# Side-chain replacements in a minibinder for a biotin/lipoyl-containing protein

The target was a biotin/lipoyl-containing protein from Bacilli, possibly a single domain of it: MPKEIFMPKLSSTMEIGTLLQWFKEEGDSVEIGEPLFEIMTDKINIEVEAYDDGVFLKKYYEADDQIPVNAVIGYIGEANEQVPSEPPAQSDEASSEDSGTSSPSEPYVSTEAAP

The starting binder was a 94-residue minibinder: DIILFIKVYKEFIRYQRKKYRYIRRIKRLEAQIKEFEEELKEEEKGEGEEEEIEELLAVLRKSRERAIKRLARAIKAIYYLYYLMIIILKKILQ

Folding the sequences together gives this model.
């Protein structure tokens, strides 16, 4: 199964990150701990490292794109794995709280942080 | 043997690049950590700003710790690959 690359949520108040650059190209080998991409927020620029070994299969965004947190921005996997041509709506790997996060009593959505 | 030497040399160069990338990453992370640590000393923060800074520091410190471990592994790999190149070169020169 291919592994999602996603826009990380660096803080409870972060809603969007700007992709500054990719450090890998589609087809490149990726090792855990290698930088994959750099993002910018209103507080910090940070390099995001790989959490999975494999091949960089797909990127959905380019430099200067503004990307919501937890959005899938690419995939890592085996060289011949099929990946969606369009990004899924949100990364399942980024948050286990997505279930019911339209949040019946708390608006835990991208617009506001939960308590 | 010459083909093997070239393969090992390419790996040696790859790990040298990784080493320098991790050094640069650690230096950048340390600078960012220091900047946020100084910001925490300031008294005029709104509610939630101090908590956000602490969250960012946790991310940065964890990232630094991982990068340090990876740097150590890269250095070990470089020494091993250098040793292999010496052995292969000796066989070629016989």
């Amino acid at each position: 199964m291919p592994k999602e690359i996603f826009m990380p949520k660096l803080s409870s108040t972060m809603e969007i990150g700007t992709l500054l650059q990719w450090f890998k190209e589609e087809g490149d080998s990726v090792e855990i701990g290698e930088p994959l991409f750099e993002i910018m927020t209103d507080k910090i620029n940070i390099e995001v490292e790989a959490y999975d070994d494999g091949v960089f299969l797909k990127k959905y965004y380019e430099a200067d794109d503004q990307i919501p947190v937890n959005a899938v921005i690419g995939y890592i996997g085996e060289a011949n794995e099929q990946v969606p041509s369009e990004p899924p709506a949100q990364s399942d790997e980024a948050s286990s709280e997505d279930s019911g996060t339209s949040s019946p009593s708390e608006p835990y959505v991208s617009t506001e942080a939960a308590p | 043997d010459i083909i093997l030497f070239i393969k090992v040399y390419k790996e040696f160069i790859r790990y040298q690049r990784k080493k320098y990338r991790y050094i640069r990453r650690i230096k950048r992370l340390e600078a960012q950590i220091k900047e946020f640590e100084e910001e925490l000393k300031e008294e005029e923060k709104g509610e939630g700003e101090e908590e956000e800074i602490e969250e960012l520091l946790a991310v940065l410190r964890k990232s630094r710790e991982r990068a340090i471990k990876r740097l150590a592994r890269a250095i070990k790999a470089i020494y091993y690959l250098y040793y292999l190149m010496i052995i292969i070169l000796k066989k070629i020169l016989q």

The site spanned the target's N45–E47 and E49, in strands, and loop residues including L10–T13, F23, E31–P35 and D42–I44. It mixed acidic side chains with hydrophobic ones such as L10, I44 and I46. The binder faced it with two helices, the first supplying positions 14–36 of the interface and the second positions 52–70. All structures were models, and whether a replacement strengthened, weakened or maintained binding was decided by computation, not measurement.

Each design was built on, and compared with, the best design so far. Replacements always refer to the binder.

## Design 1: E52L and R70L

With E52L and R70L, computed binding went down. Binder E52, on the second helix, had hydrogen-bonded to target S11 and T13. Leucine cannot make those bonds and kept only the contact with target K43, while L70 lay against target G33 as arginine had. The lost bonds may have outweighed any relief from removing a negative charge near target D42.

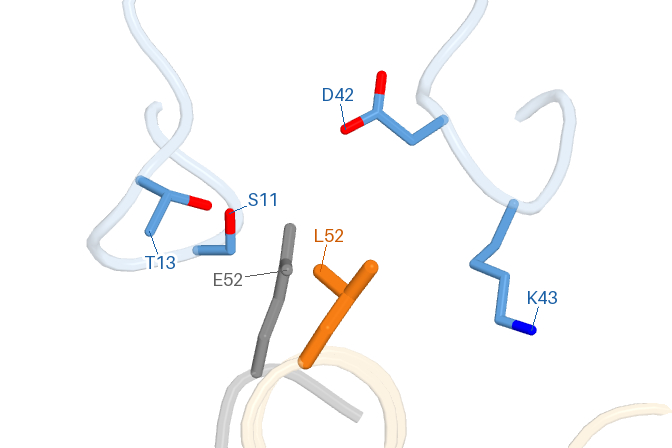
E52L beside target S11, T13, D42 and K43, with the old side chain gray, the new one orange and target residues blue. Only one of the repeated predictions is pictured each time, with dashes for its possible hydrogen bonds; the description keeps to bonds found in a majority of the models.

## Design 2: R28L and E49K

Combining R28L with E49K lowered computed binding, and the binder could not be placed reliably. Binder R28, on the first helix, had formed salt bridges with target E38 and E47, which leucine cannot do. Binder E49 had only grazed target K43, though a lysine there could repel it.

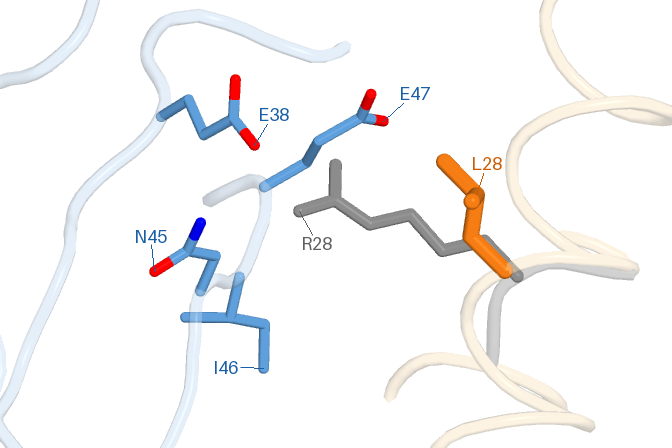
R28L, laid onto the earlier pose, with target E38 and N45–E47.

## Design 3: R25E and E55F

Computed binding fell with R25E and E55F, leaving no trustworthy model of the complex. Binder R25 had bonded to both the backbone and carboxylate of target E47, which glutamate would tend to repel. Phenylalanine could not reproduce binder E55's hydrogen bonds to target S12. Either replacement could have been responsible.

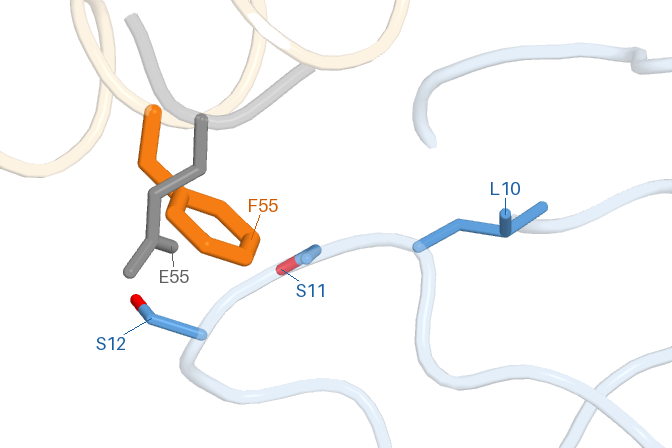
E55F beside target L10, S11 and S12.

## Design 4: R25L and R66Y

R25L and R66Y also brought computed binding down, with the binder's placement uncertain. Leucine could not supply binder R25's polar contacts with target E47, and tyrosine lacked the charge that had paired binder R66, on the second helix, with target E49.

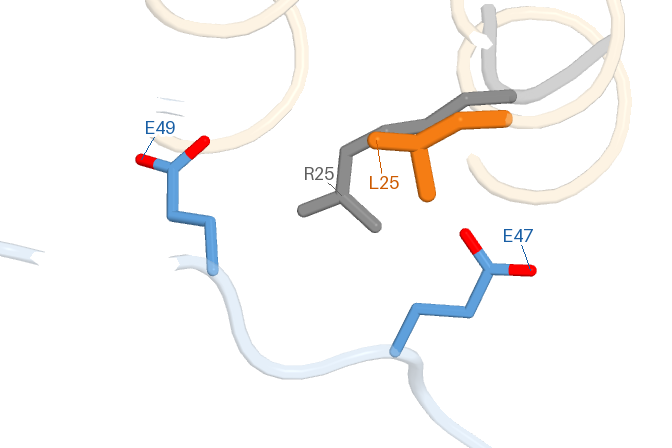
R25L, laid onto the earlier pose, with target E47 and E49.

## Design 5: R25Y and F36L

With R25Y and F36L, computed binding went up sharply. Binder Y25 gave up the salt bridge with target E47 but still lay against that residue and hydrogen-bonded to its backbone, while binder R21 took over the salt bridge. Binder F36 had rested on target K43 and I44; leucine only brushed I44, and binder E39 now paired with K43.

Tyrosine offers a broad ring and a hydrogen-bond donor, which may suit this exposed strand, although its effect was not separated from that of F36L. Both replacements were carried forward.

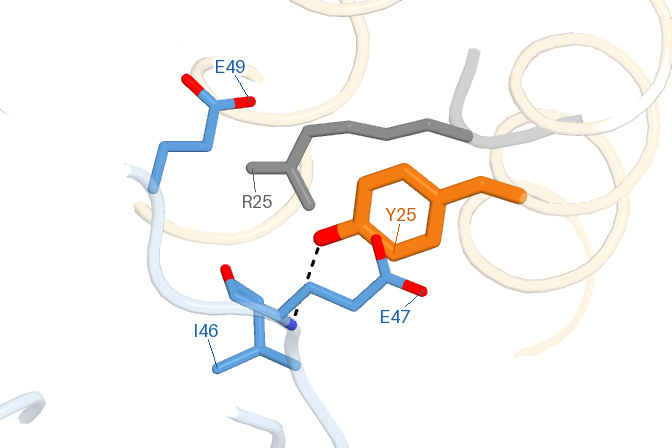
R25Y beside target I46, E47 and E49.

## Design 6: K18Y and Q32H

A steep drop in computed binding followed K18Y and Q32H. Binder position 18 traded a salt bridge with target E31 for a hydrogen bond to target E34. Binder H32 kept glutamine's bond to the target N45 backbone but no longer fitted against target I44 and N45, perhaps because a ring is less adaptable than glutamine's flexible chain.

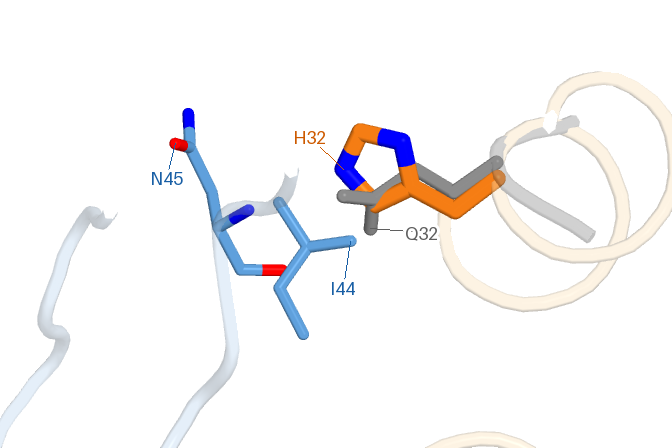
Q32H beside target I44 and N45.

## Design 7: Y25H and R66W

Y25H with R66W sent computed binding far down. The binder shifted, and its H25 hydrogen-bonded to target E47 and E49 but lost tyrosine's backbone bond. Binder W66 exchanged the salt bridge to target E49 for contact with target I32 and Y51. These new contacts apparently did not make up for the old ones, including binder R21's salt bridge with target E47.

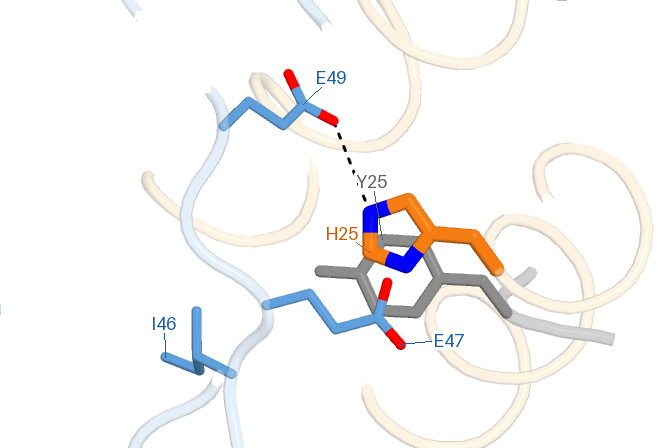
Y25H beside target I46, E47 and E49.

## Design 8: R21Q and L56M

Computed binding dropped heavily with R21Q and L56M. Binder R21 had touched target P35 and paired with target E47, whereas the shorter, neutral glutamine held on to neither. Binder M56 kept target K43 and I44 but lost L10 and S11, suggesting that branched leucine spanned the two loops better.

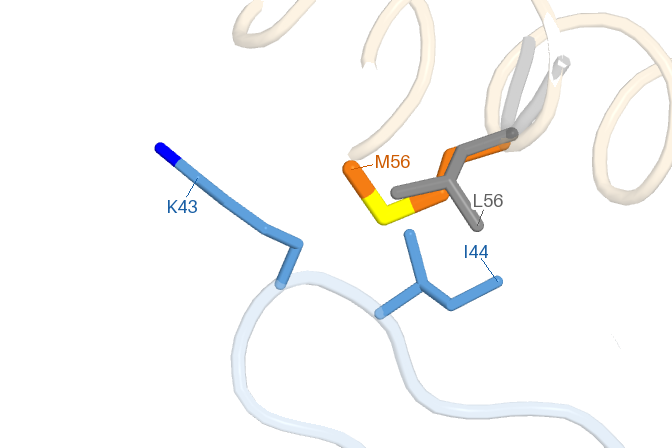
L56M with target K43 and I44, the old binder laid onto the new pose.

## Design 9: R28L and L36I

Pairing R28L with L36I reduced computed binding. Binder L28 made no lasting contact, so arginine's salt bridges to target E38 and E47 were gone. Binder I36 sat more firmly against target I44 than leucine had, but any benefit was apparently too small to compensate.

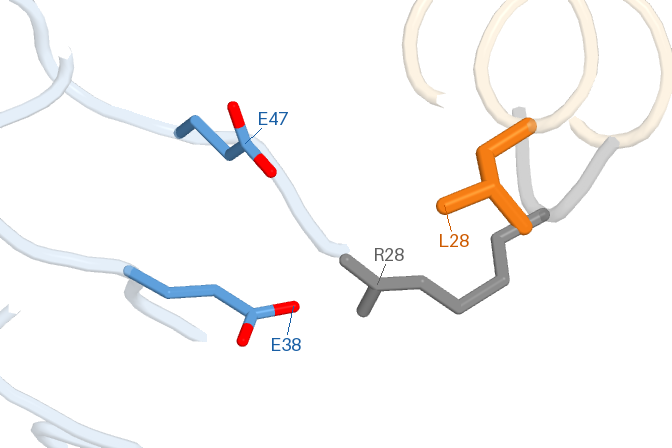
R28L beside target E38 and E47.

## Design 10: Q32N and L60M

Computed binding declined with Q32N and L60M. Binder N32, one carbon shorter than glutamine, still touched target I44 but lost target N45 and its backbone hydrogen bond. Binder M60 met target I44 just as leucine had, so the shorter reach at 32 seemed the likelier cause.

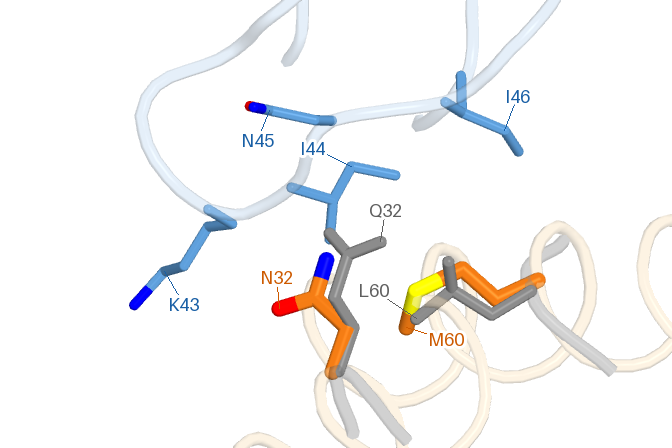
Q32N and L60M beside target K43–I46.

## Design 11: Y25K and V59M

Y25K and V59M produced a large fall in computed binding. Binder K25 paired with target E49, abandoning tyrosine's contacts with target E47, and binder R21 lost its E47 salt bridge too. Binder M59 kept valine's contact with target L10 and added I46. Holding target E47 may have mattered more than these additions.

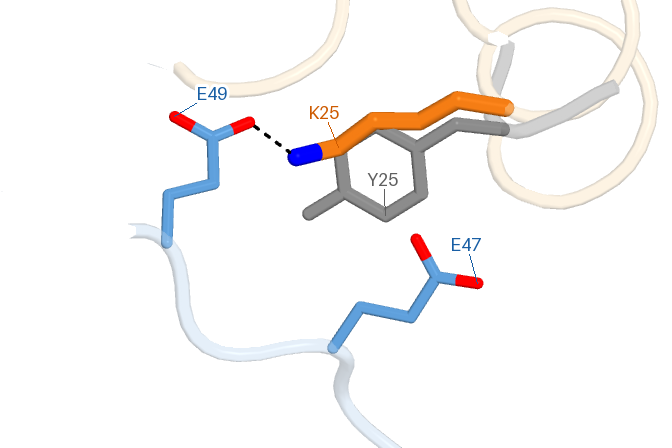
Y25K with target E47 and E49, the old binder laid onto the new pose.

## Design 12: R28P and R66N

With R28P and R66N, computed binding went down. Binder P28 lost the salt bridges to target E38 and E47, and proline can also distort a helix. Binder N66 scarcely reached target E49, arginine's former partner. Both positions probably needed length and positive charge.

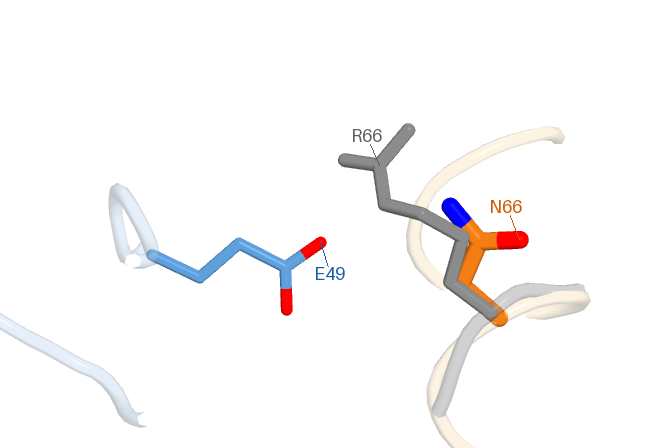
R66N beside target E49.

## Design 13: E55Y and L60H

Computed binding was much lower with E55Y and L60H. The binder adopted a different pose, its Y55 leaving target S11 and S12 to bond with T41 and lie against K43, I44 and I46. Binder H60 lost leucine's contact with target I44, plausibly because a polar ring suited that hydrophobic spot poorly.

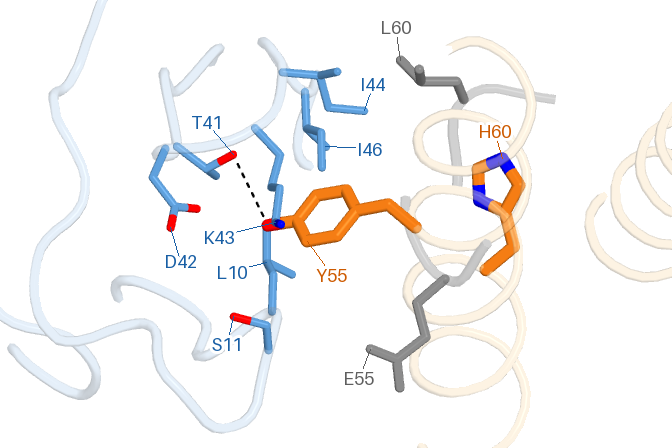
E55Y and L60H with target L10, S11, T41–I44 and I46.

## Design 14: Q32S and E52D

Q32S and E52D weakened computed binding. Binder S32 was apparently too short to reach target I44 and N45. Binder D52 kept the hydrogen bond to target T13, added one to S11 and no longer crowded the negative target D42, so the contacts pointed toward position 32.

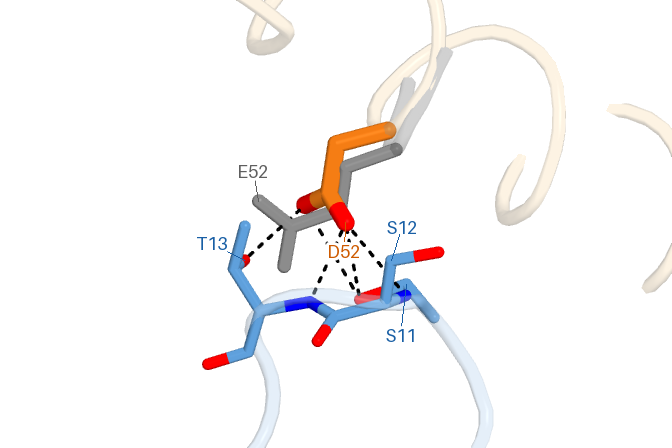
E52D with target S11–T13, the old binder laid onto the new pose.

## Design 15: E55R and L56M

Computed binding went down with E55R and L56M. Binder E55 had accepted hydrogen bonds from the backbone and side chain of target S12, a role ill suited to arginine, which only skimmed it. Binder E52 picked up bonds to that serine instead, but binder M56 again lost target L10.

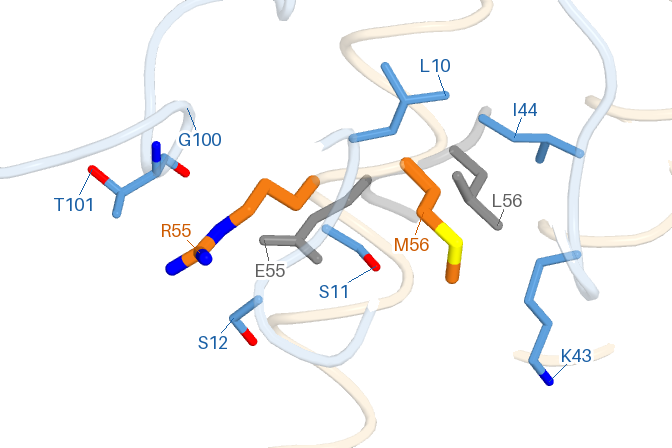
L56M and E55R with target L10–S12, K43, I44, G100 and T101.

## Design 16: R21H and R70N

R21H and R70N raised computed binding. Binder H21 replaced the salt bridge to target E47 with a hydrogen bond and nestled against target F23, P35 and E47. A polar ring may suit this partly hydrophobic patch better than arginine or glutamine.

Binder N70 only brushed target G33 and E49, both of which arginine had bonded to, while binder R14 and K18 gained salt bridges with target E34. Neither replacement was tested alone, and both were kept.

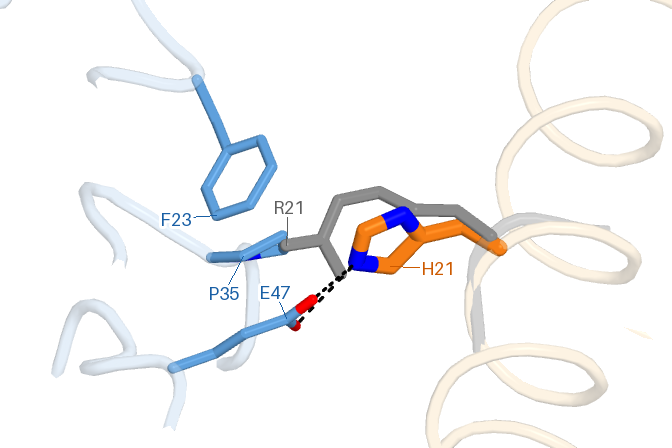
R21H with target F23, P35 and E47, the old binder laid onto the new pose.

## Design 17: K18L and E54K

Computed binding rose with K18L and E54K. Binder L18 gave up lysine's salt bridges to target E31 and E34 but stayed against E34, and binder Y15 gained a hydrogen bond to E31. Binder position 54 had no persistent target contact before or after, although lysine might complement the acidic target from a distance. The contacts did not clearly explain the gain. Both replacements were carried forward.

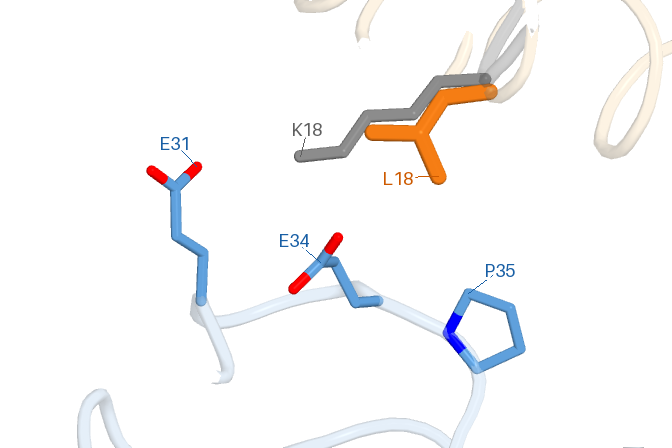
K18L beside target E31, E34 and P35.

## Design 18: Y25E and L36I

Y25E together with L36I lowered computed binding. Binder E25 lost the backbone bond to target E47 and put a negative charge beside its carboxylate. The pose shifted, and binder H21 no longer lay against that glutamate. Repulsion was a plausible cause, even though binder I36 again made firmer contact with target I44.

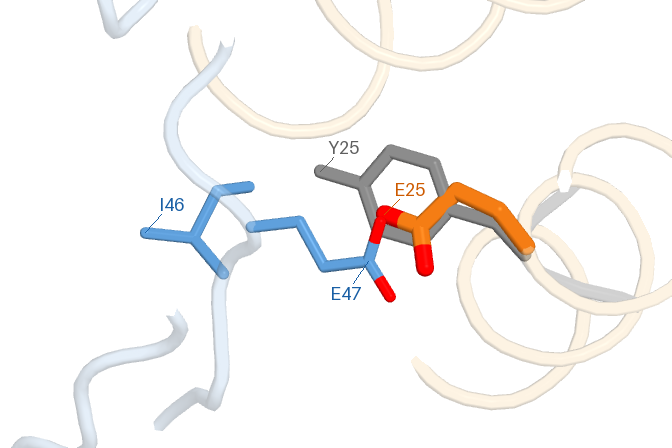
Y25E beside target I46 and E47.

## Design 19: E42K and G48K

Computed binding held about level with E42K and G48K. Neither binder position, 42 in the connecting loop or 48 in the second helix, engaged the target before or after. Binder E39 lost its salt bridge to target K43 at little apparent cost. The replacements were not kept.

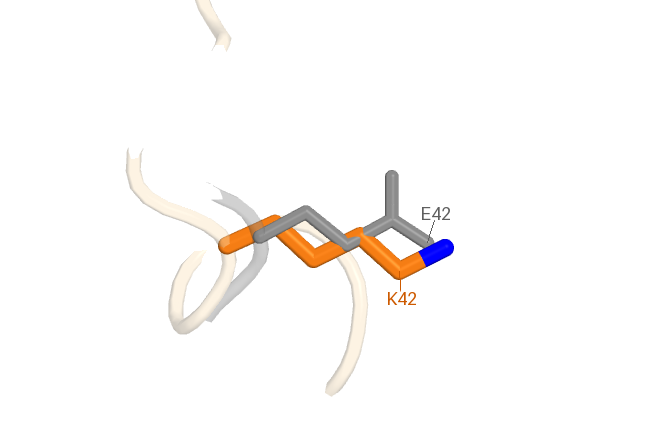
E42K, with no target residue close enough to draw.

## The resulting binder

Design 17 was the best overall, carrying K18L, R21H, R25Y, F36L, E54K and R70N: DIILFIKVYKEFIRYQRLKYHYIRYIKRLEAQIKELEEELKEEEKGEGEEEEIKELLAVLRKSRERAIKNLARAIKAIYYLYYLMIIILKKILQ

Its computed binding was far above that of the start, and its interface was predicted with confidence.

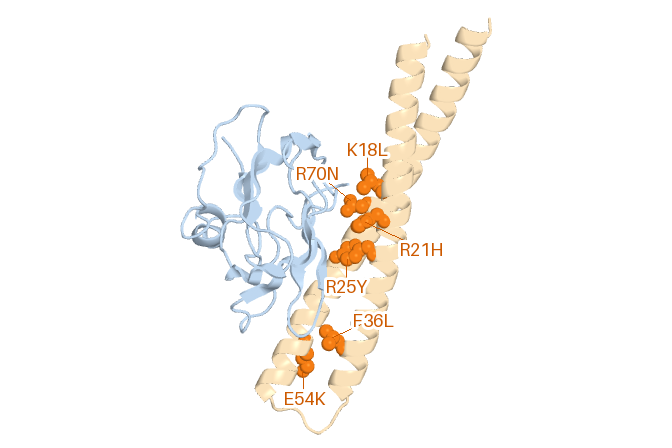
The final complex, with the target pale blue, the binder pale orange and side chains differing from the start as orange spheres.

## What the predictions favored for this target

Replacements came in pairs, so preferences at single positions were inferences.

Around target E47, the predictions favored histidine at binder position 21, also covering target F23 and P35, tyrosine at 25, bonding to the backbone, and arginine at 28. Binder Q32 had the reach for the target N45 backbone, and binder R66 supplied a long, positive partner for target E49. Binder R14, Y15 and L18 met target E31 and E34.

Along the second helix, they favored acidic hydrogen-bond acceptors at binder 52 and 55 for target S11–T13, with aliphatic binder L56, V59 and L60 covering target L10 and I44.

The predictions argued against an acid at binder 25, removing arginine from 28 or 66, shortening 32, methionine at 56, and aromatic or positive residues at 55. Extra positive charge was no general remedy: placing a suitable side chain against each partner appeared to matter more.